Client: The target is a site-specific integrase from an unclassified Streptomyces: MPYFFTSSSHLVRNQRALGKLGFDVSQLLSGPAILPEGTPFFVDEDMRPVEPMCSYFFDLARHVGSESLRDYAYDLMGLEDFLAQVLDPPTDLLSATEADLVAFRRWRTQLAPVPVGPATWRRNRTAINGFYDWAVGAGLLGPV

The starting design is a 79-residue minibinder: MSEEKKEEIKKKIELVEEKFAEFLRKFFSSGGKAVVDEDDLKELFKLVKDVFKHSDDPEITNIFKMQVQFIVSLIDFKQ

Folding the sequences together gives this model.
Amino acid sequence: MPYFFTSSSHLVRNQRALGKLGFDVSQLLSGPAILPEGTPFFVDEDMRPVEPMCSYFFDLARHVGSESLRDYAYDLMGLEDFLAQVLDPPTDLLSATEADLVAFRRWRTQLAPVPVGPATWRRNRTAINGFYDWAVGAGLLGPV
Amino acid sequence: MSEEKKEEIKKKIELVEEKFAEFLRKFFSSGGKAVVDEDDLKELFKLVKDVFKHSDDPEITNIFKMQVQFIVSLIDFKQ
């Protein structure tokens, strides 16, 4: 799954350059939707936004620094890849059960080709818990 | 809002998403260098503004604001 990170310095510079060409994008960029530096953006093979990942990181970027955003992005991509490519039958983030998440922990810490240690798993778990707490609060999932 | 109006807005949203995808495909095929076609950018931003005039659904407008910021941040624009 391709992904990109925003650059707020490029945004400001390019907004000025576009203005000189007659493009006034300020109305499209104004308000609380301005993304901080290092916000990840996810697309599929057709270059379409991948939900719920894009919406989650749009909200998360308001609460965490750019270094944490990158780590959370990698952790959640690892879970999504497991659910889609390792789990049988395959599933996705919003359809995954508690049993599927337990299977991911076993995979990530024991069965994967390069298992992770306890500290790395703890960071994975924090990112995963944060996503599912958000998804419940956003009405995408029912309470657990 | 009439069903004809709801369907019209839905088509505009899909066209915006298609234009974003076309831009990103061009960006990747160029090896990550932004290829700026002024007419394509004008059309994209005009379509996005048109959606904002006819819809105030925050889930739609926030996603398009995010995509606009993303695309503008990728342009290596040296005019």

How does it sit?

Consultant: All structures and binding changes here are computed from modelled interfaces, not measured. Binder helix 1 lies against target Phe4 and Met47, with salt bridges to Arg48. Helix 2 covers target Phe23, Val25 and Leu28. Helix 3 runs across a largely hydrophobic surface including target Leu11, Leu35, Phe41 and Phe58, and the following loop meets target Asn14.

Client: How does Glu18Arg/Phe45Leu/Val72Ser in the binder fare?

Consultant: It ranks lower than the start, and no reliable pose emerges. Glu18 paired with target Arg48, which arginine could repel. Phe45 lay on target Val25 and Leu28, and Val72 on target Leu11 and Leu18, so lost hydrophobic cover may also contribute.

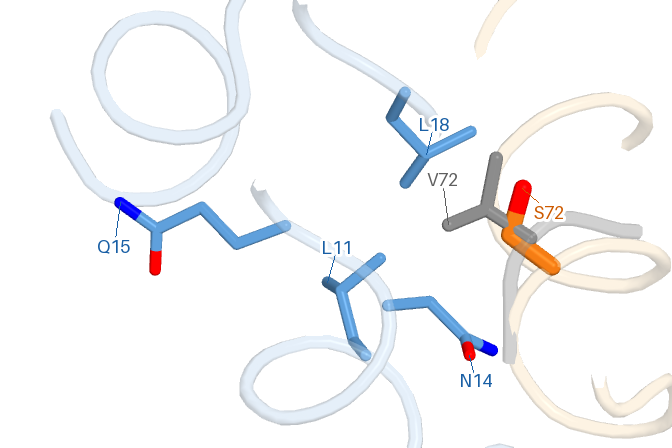
Val72Ser beside target Leu11, Asn14 and Leu18, with the old side chain gray, the new one orange and target residues blue. Dashes in these pictures mark polar contacts in a single prediction; the description keeps to bonds found in a majority of the models.

Client: What about Lys49Glu?

Consultant: It ranks about level, so the start stays. Glutamate keeps the hydrogen bond to the backbone of target Asp24 and trades target Leu28 for Phe23. Either charge seems tolerable here.

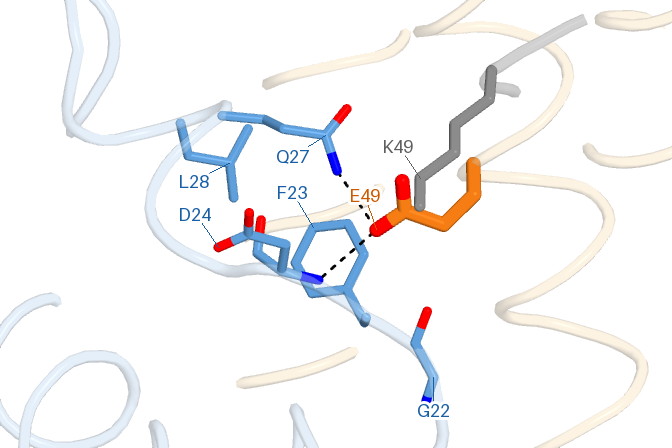
Lys49Glu beside target Phe23, Asp24 and Leu28.

Client: And Glu18Asp/Val72Asn/Phe77Tyr?

Consultant: This mutant is inferior to the start by the score, and its placement is uncertain. Aspartate shortens the reach toward target Arg48, asparagine brings polarity near target Leu11 and Leu18, and tyrosine adds a hydroxyl to a ring that touched target Ala17 and Leu21. Any could be responsible.

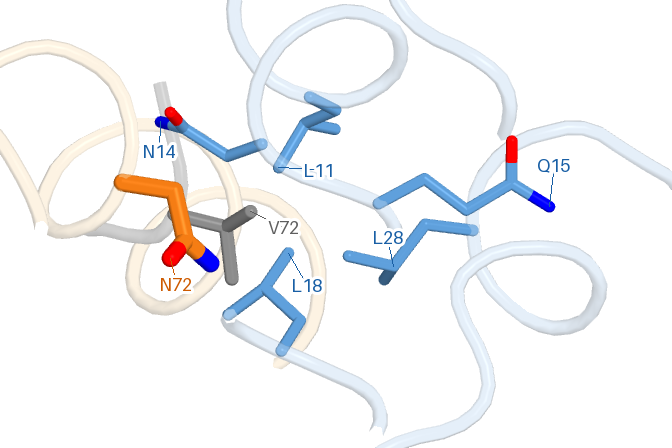
Val72Asn with target Leu11, Asn14 and Leu18.

Client: What does Ala21Ser do?

Consultant: It ranks lower than the start. Alanine rested on target Met47, where a hydroxyl may be less welcome, though there is no dependable pose to confirm that.

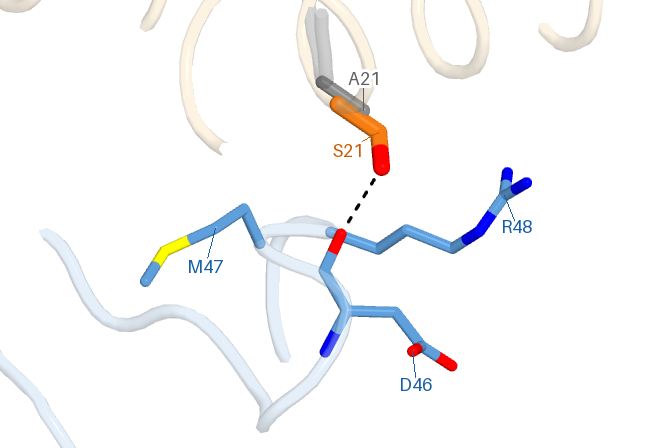
Ala21Ser near target Asp46, Met47 and Arg48.

Client: And Val68Ala?

Consultant: The ranking hardly moves, and the change is not kept. Alanine still touches target Leu28 but gives up Leu29, which binder Val72 picks up, perhaps compensating.

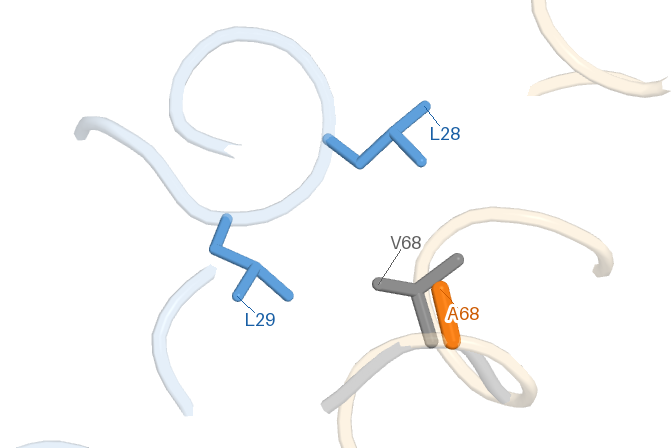
Val68Ala with target Leu28 and Leu29.

Client: How about Gln67Ser?

Consultant: It ranks higher and becomes the running best. Glutamine pressed against target Phe41 and Pro49, whereas serine only grazes them. Withdrawing a polar amide from that nonpolar patch may let the helices settle: binder Ile63 now reaches target Cys54, and binder Phe45 reaches target Leu18.

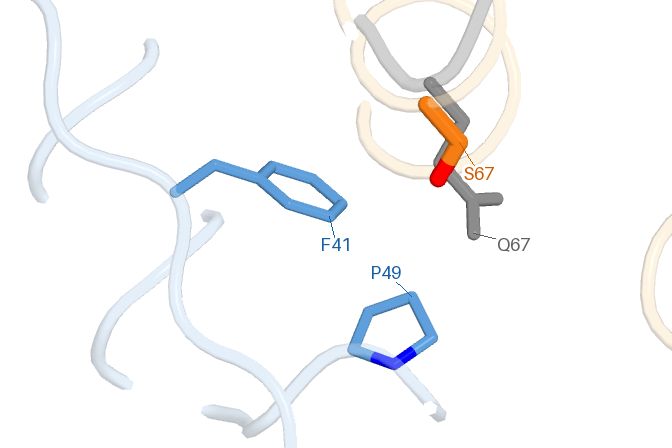
Gln67Ser beside target Phe41 and Pro49.

Client: What happens on adding Ile75Phe?

Consultant: The mutant ranks far lower and is dropped. Ile75 hydrogen-bonded to target Asn14 through its backbone, which phenylalanine could also do. With no trustworthy new pose, the contacts don't explain the fall.

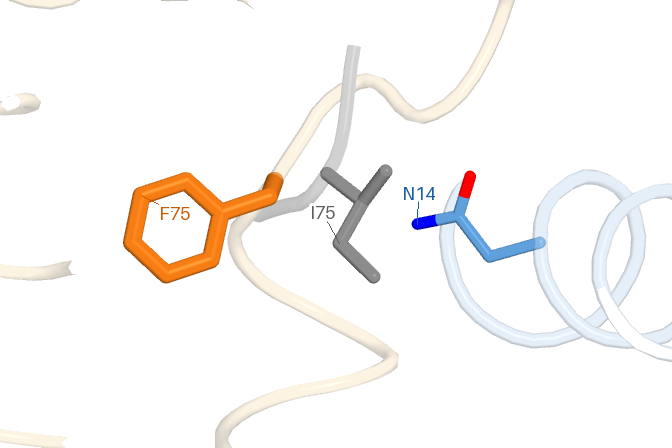
Ile75Phe near target Asn14.

Client: And Phe70Val/Val72Leu/Ile75Phe?

Consultant: By the score it is superior, and all three changes join Gln67Ser. Val70 keeps the old contacts with target Phe4 and Phe41 and adds Phe58. Leu72 stays on target Leu11 and shifts from Leu18 to Val25. Binder positions 72 and 75 retain their backbone bonds to target Asn14. Redistributing hydrophobic bulk may improve the fit, but no single change can be credited. Ile75Phe was costly alone, so its effect may depend on its neighbours.

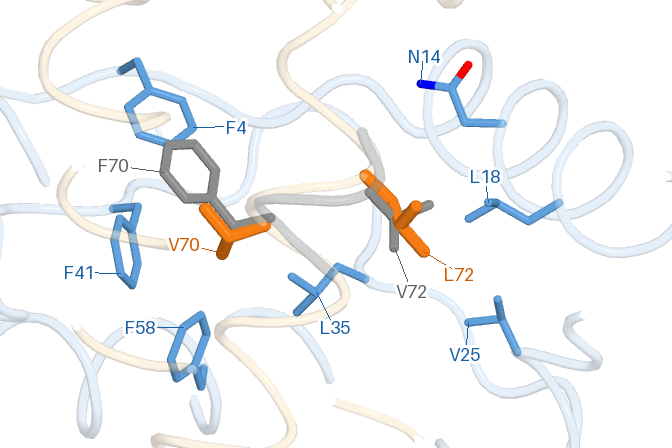
Val72Leu and Phe70Val among target Phe4, Asn14, Val25, Phe41 and Phe58.

Client: From there, Ala21Glu/Ile63Val/Leu72Val?

Consultant: That ranks far lower than the running best. Glu21 gains a salt bridge to target Arg48, but Val63 loses isoleucine's hold on target Pro49, Glu51, Cys54 and Phe58, and Val72 retreats from target Val25 to Leu18. The shorter side chains may cost more than the bridge returns.

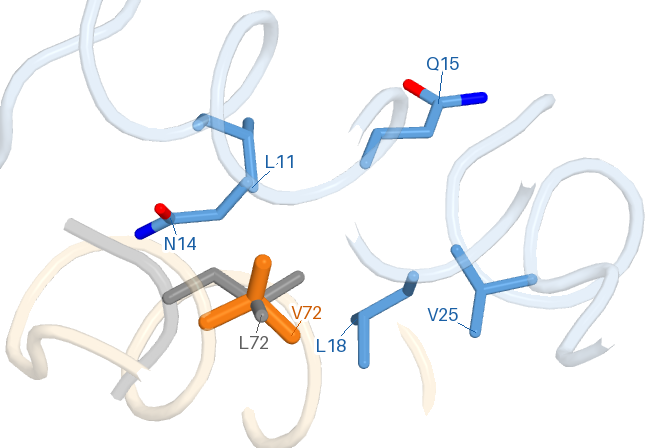
Leu72Val with target Leu11, Asn14, Leu18 and Val25.

Client: What of Phe28Met/Lys42Ile/Val70Lys?

Consultant: It is far inferior by the score. Met28 keeps target Phe4 and Met47 but loses Pro2, Tyr3 and Val43. Ile42 scarcely reaches target Leu21 and Phe23, where lysine rested. Lys70 loses target Phe4 and puts a charge against Phe41 and Phe58, a plausible penalty, though not isolated here.

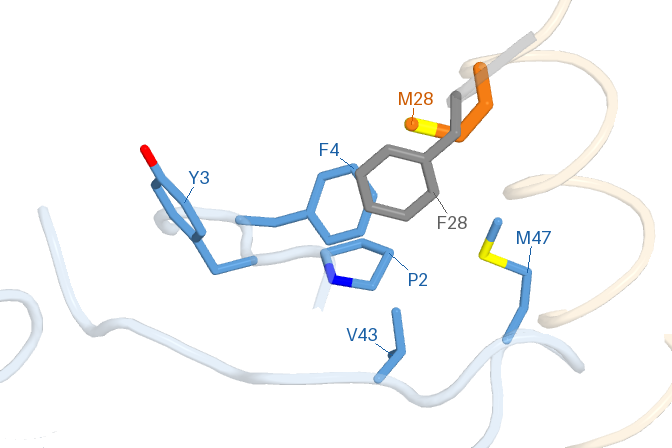
Phe28Met with target Pro2, Tyr3, Phe4, Val43 and Met47.

Client: And Leu41Ile/Lys42Gln/Val70Glu?

Consultant: This also ranks far lower, with no convincing bound arrangement. Binder Leu41 and Lys42 covered target Leu18, Leu21 and Phe23, and that packing may suffer. Glu70 would bring a carboxylate into the target's aromatic patch, where shedding its water is probably expensive.

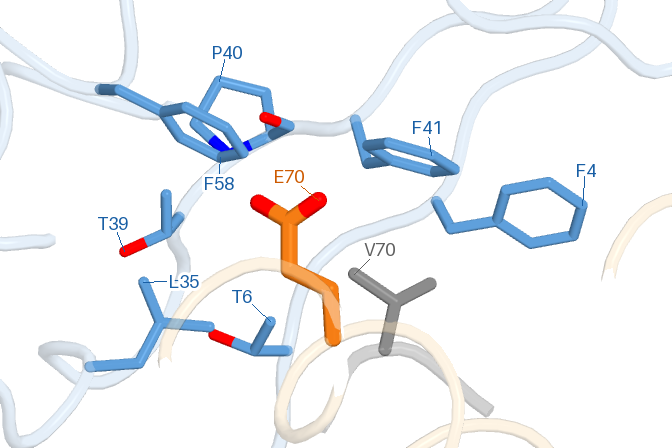
Val70Glu near target Phe4, Phe41 and Phe58.

Client: How does Gln69Leu compare?

Consultant: It ranks higher and is carried forward. Glutamine hydrogen-bonded to the backbone of target Leu35 while lying among Leu11, Leu29 and Leu35. Leucine forfeits the bond and nestles against target Leu29, Ala33 and Leu35. Matching these oily surroundings seems worth more than that bond.

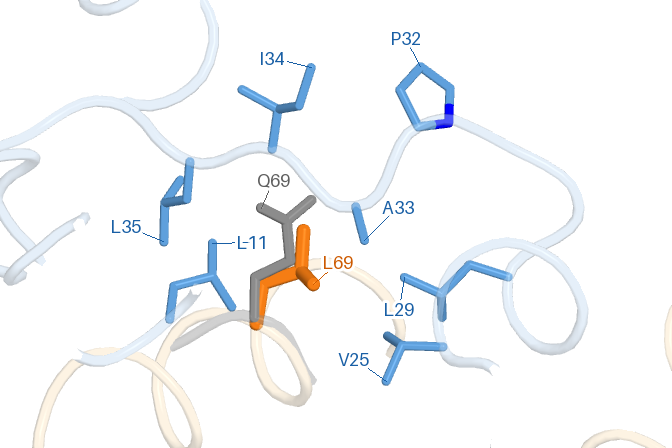
Gln69Leu among target Leu11, Leu29, Ala33 and Leu35.

Client: What about Lys46Arg/Leu69Gln/Asp76Thr?

Consultant: The score makes it far inferior. Restoring Gln69 undoes the previous gain. Thr76 loses aspartate's salt bridge to target Arg13 and most of its contact with His10, which may add to the damage. Binder position 46 hardly engages the target either way.

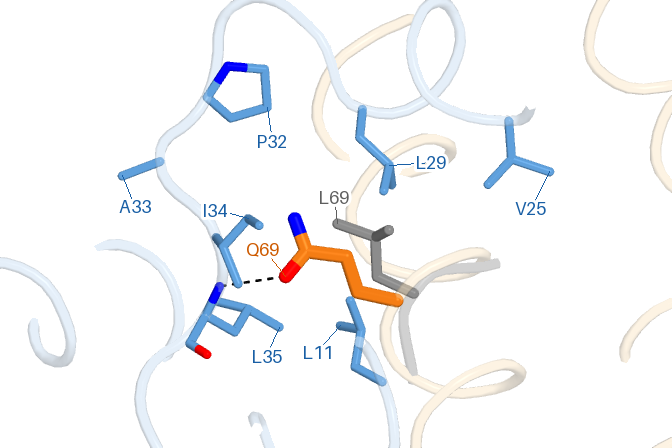
Leu69Gln among target Leu11, Leu29, Ile34 and Leu35.

Client: And Asp76Pro alone?

Consultant: It ranks lower, so Asp76 stays. Proline cannot pair with target Arg13 and only brushes His10 and Asn14. The acid seems useful, although proline may also distort the loop.

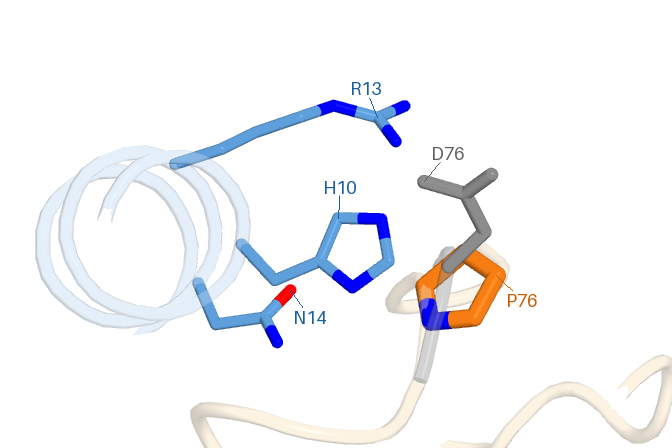
Asp76Pro beside target His10, Arg13 and Asn14.

Client: How does Glu17Asp/Phe45Tyr/Phe52His do?

Consultant: Against the running best, it ranks far lower. The shorter Asp17 loses the salt bridge to target Arg48. Tyr45 keeps target Phe23 and Leu28 but loses Leu18 and Val25, and His52 largely abandons target Leu28 and Leu29. More polar rings probably suit this surface poorly, but the lost bridge could matter too.

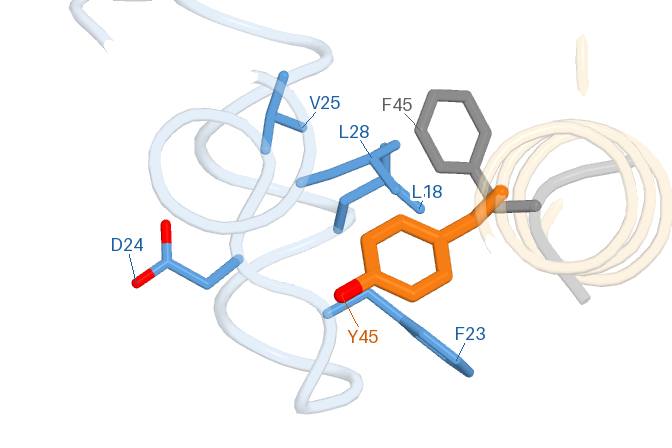
Phe45Tyr with target Leu18, Phe23, Val25 and Leu28.

Client: And Phe28Glu/Lys42Ile/Phe77Ile?

Consultant: This mutant is superior by the score and becomes the running best. Ile42 spans target Leu18, Leu21 and Phe23, where lysine met only Leu21. Glu28 keeps target Met47 but loses Pro2 and Phe4, while Ile77 keeps target Asn14 but loses Ala17. Broader hydrophobic packing at 42 is a tempting explanation, yet Lys42Ile also appeared in a much poorer mutant, so the credit belongs to the set.

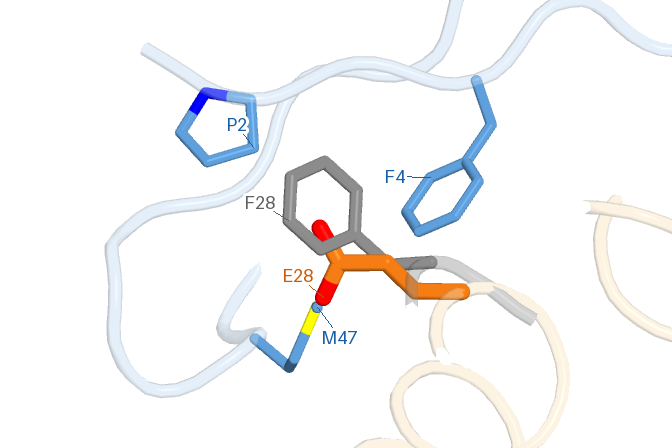
Phe28Glu near target Pro2, Phe4 and Met47.

Client: What does Phe45Leu/Met66Ile/Phe75Met give?

Consultant: It ranks far lower and cannot be placed with confidence. Phe45 covered target Leu18, Phe23 and Leu28, and Met66 reached target Cys54 and Phe58. A smaller leucine or a stiffer, branched isoleucine may fit less well. Phe75 bonded to target Asn14 through its backbone, so its part is unclear.

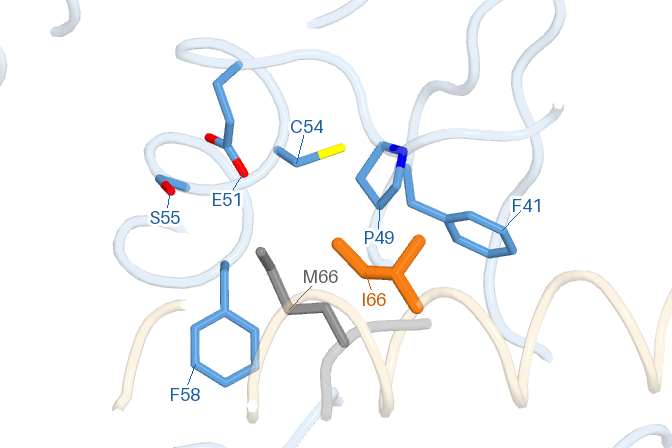
Met66Ile near target Phe41, Cys54 and Phe58.

Client: And Ser67Arg?

Consultant: It is inferior by the score, so serine stays. Arginine leans on target Pro49, which serine only skimmed, while binder Ile63 loses that contact. As with glutamine, a long polar side chain may crowd this spot.

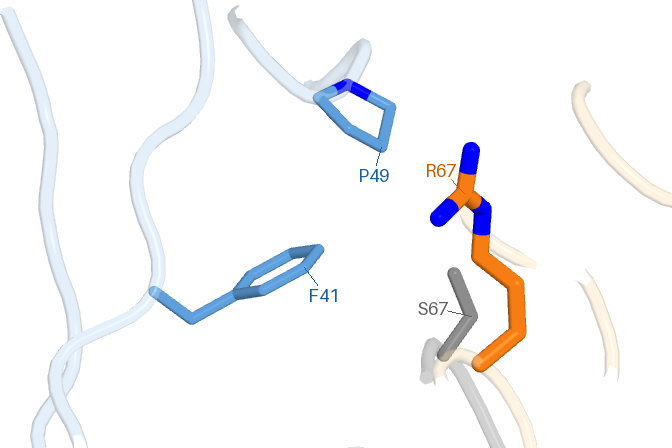
Ser67Arg beside target Phe41 and Pro49.

Client: Which design comes out best overall?

Consultant: The one carrying Phe28Glu/Lys42Ile/Gln67Ser/Gln69Leu/Phe70Val/Val72Leu/Ile75Phe/Phe77Ile. It ranks far higher than the start, with a confidently predicted interface. Its sequence is: MSEEKKEEIKKKIELVEEKFAEFLRKFESSGGKAVVDEDDLIELFKLVKDVFKHSDDPEITNIFKMSVLVILSLFDIKQ

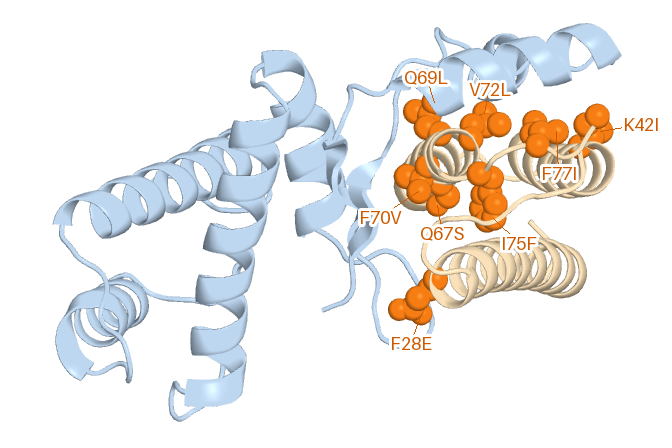
The final complex, with the target pale blue, the binder pale orange and side chains that differ from the start as orange spheres.

Client: So what does this target want from a binder?

Consultant: The predictions favor a hydrophobic centre on binder helix 3: Leu69 against target Leu29 and Leu35, Val70 against target Phe41 and Phe58, Leu72 against target Leu11 and Val25, and Met66 against target Cys54 and Phe58, with a small serine at 67. On helix 2, they favor nonpolar Ile42, Phe45 and Phe52 over the target's stretch from Leu18 to Leu28.

Around that centre, they favor binder Ala21 on target Met47, glutamates at 17 and 18 near target Arg48, Asp76 near target His10 and Arg13, and backbone bonds from 72 and 75 to target Asn14.

Single changes argue against long polar residues at binder position 67, glutamine at 69, serine at 21, proline at 76, and Phe75 without the accompanying changes at 70 and 72. Charges at 70, polar residues at 72 and replacements of Phe45 also go with weaker predicted binding, though those appear only in combinations, so their individual blame is less certain.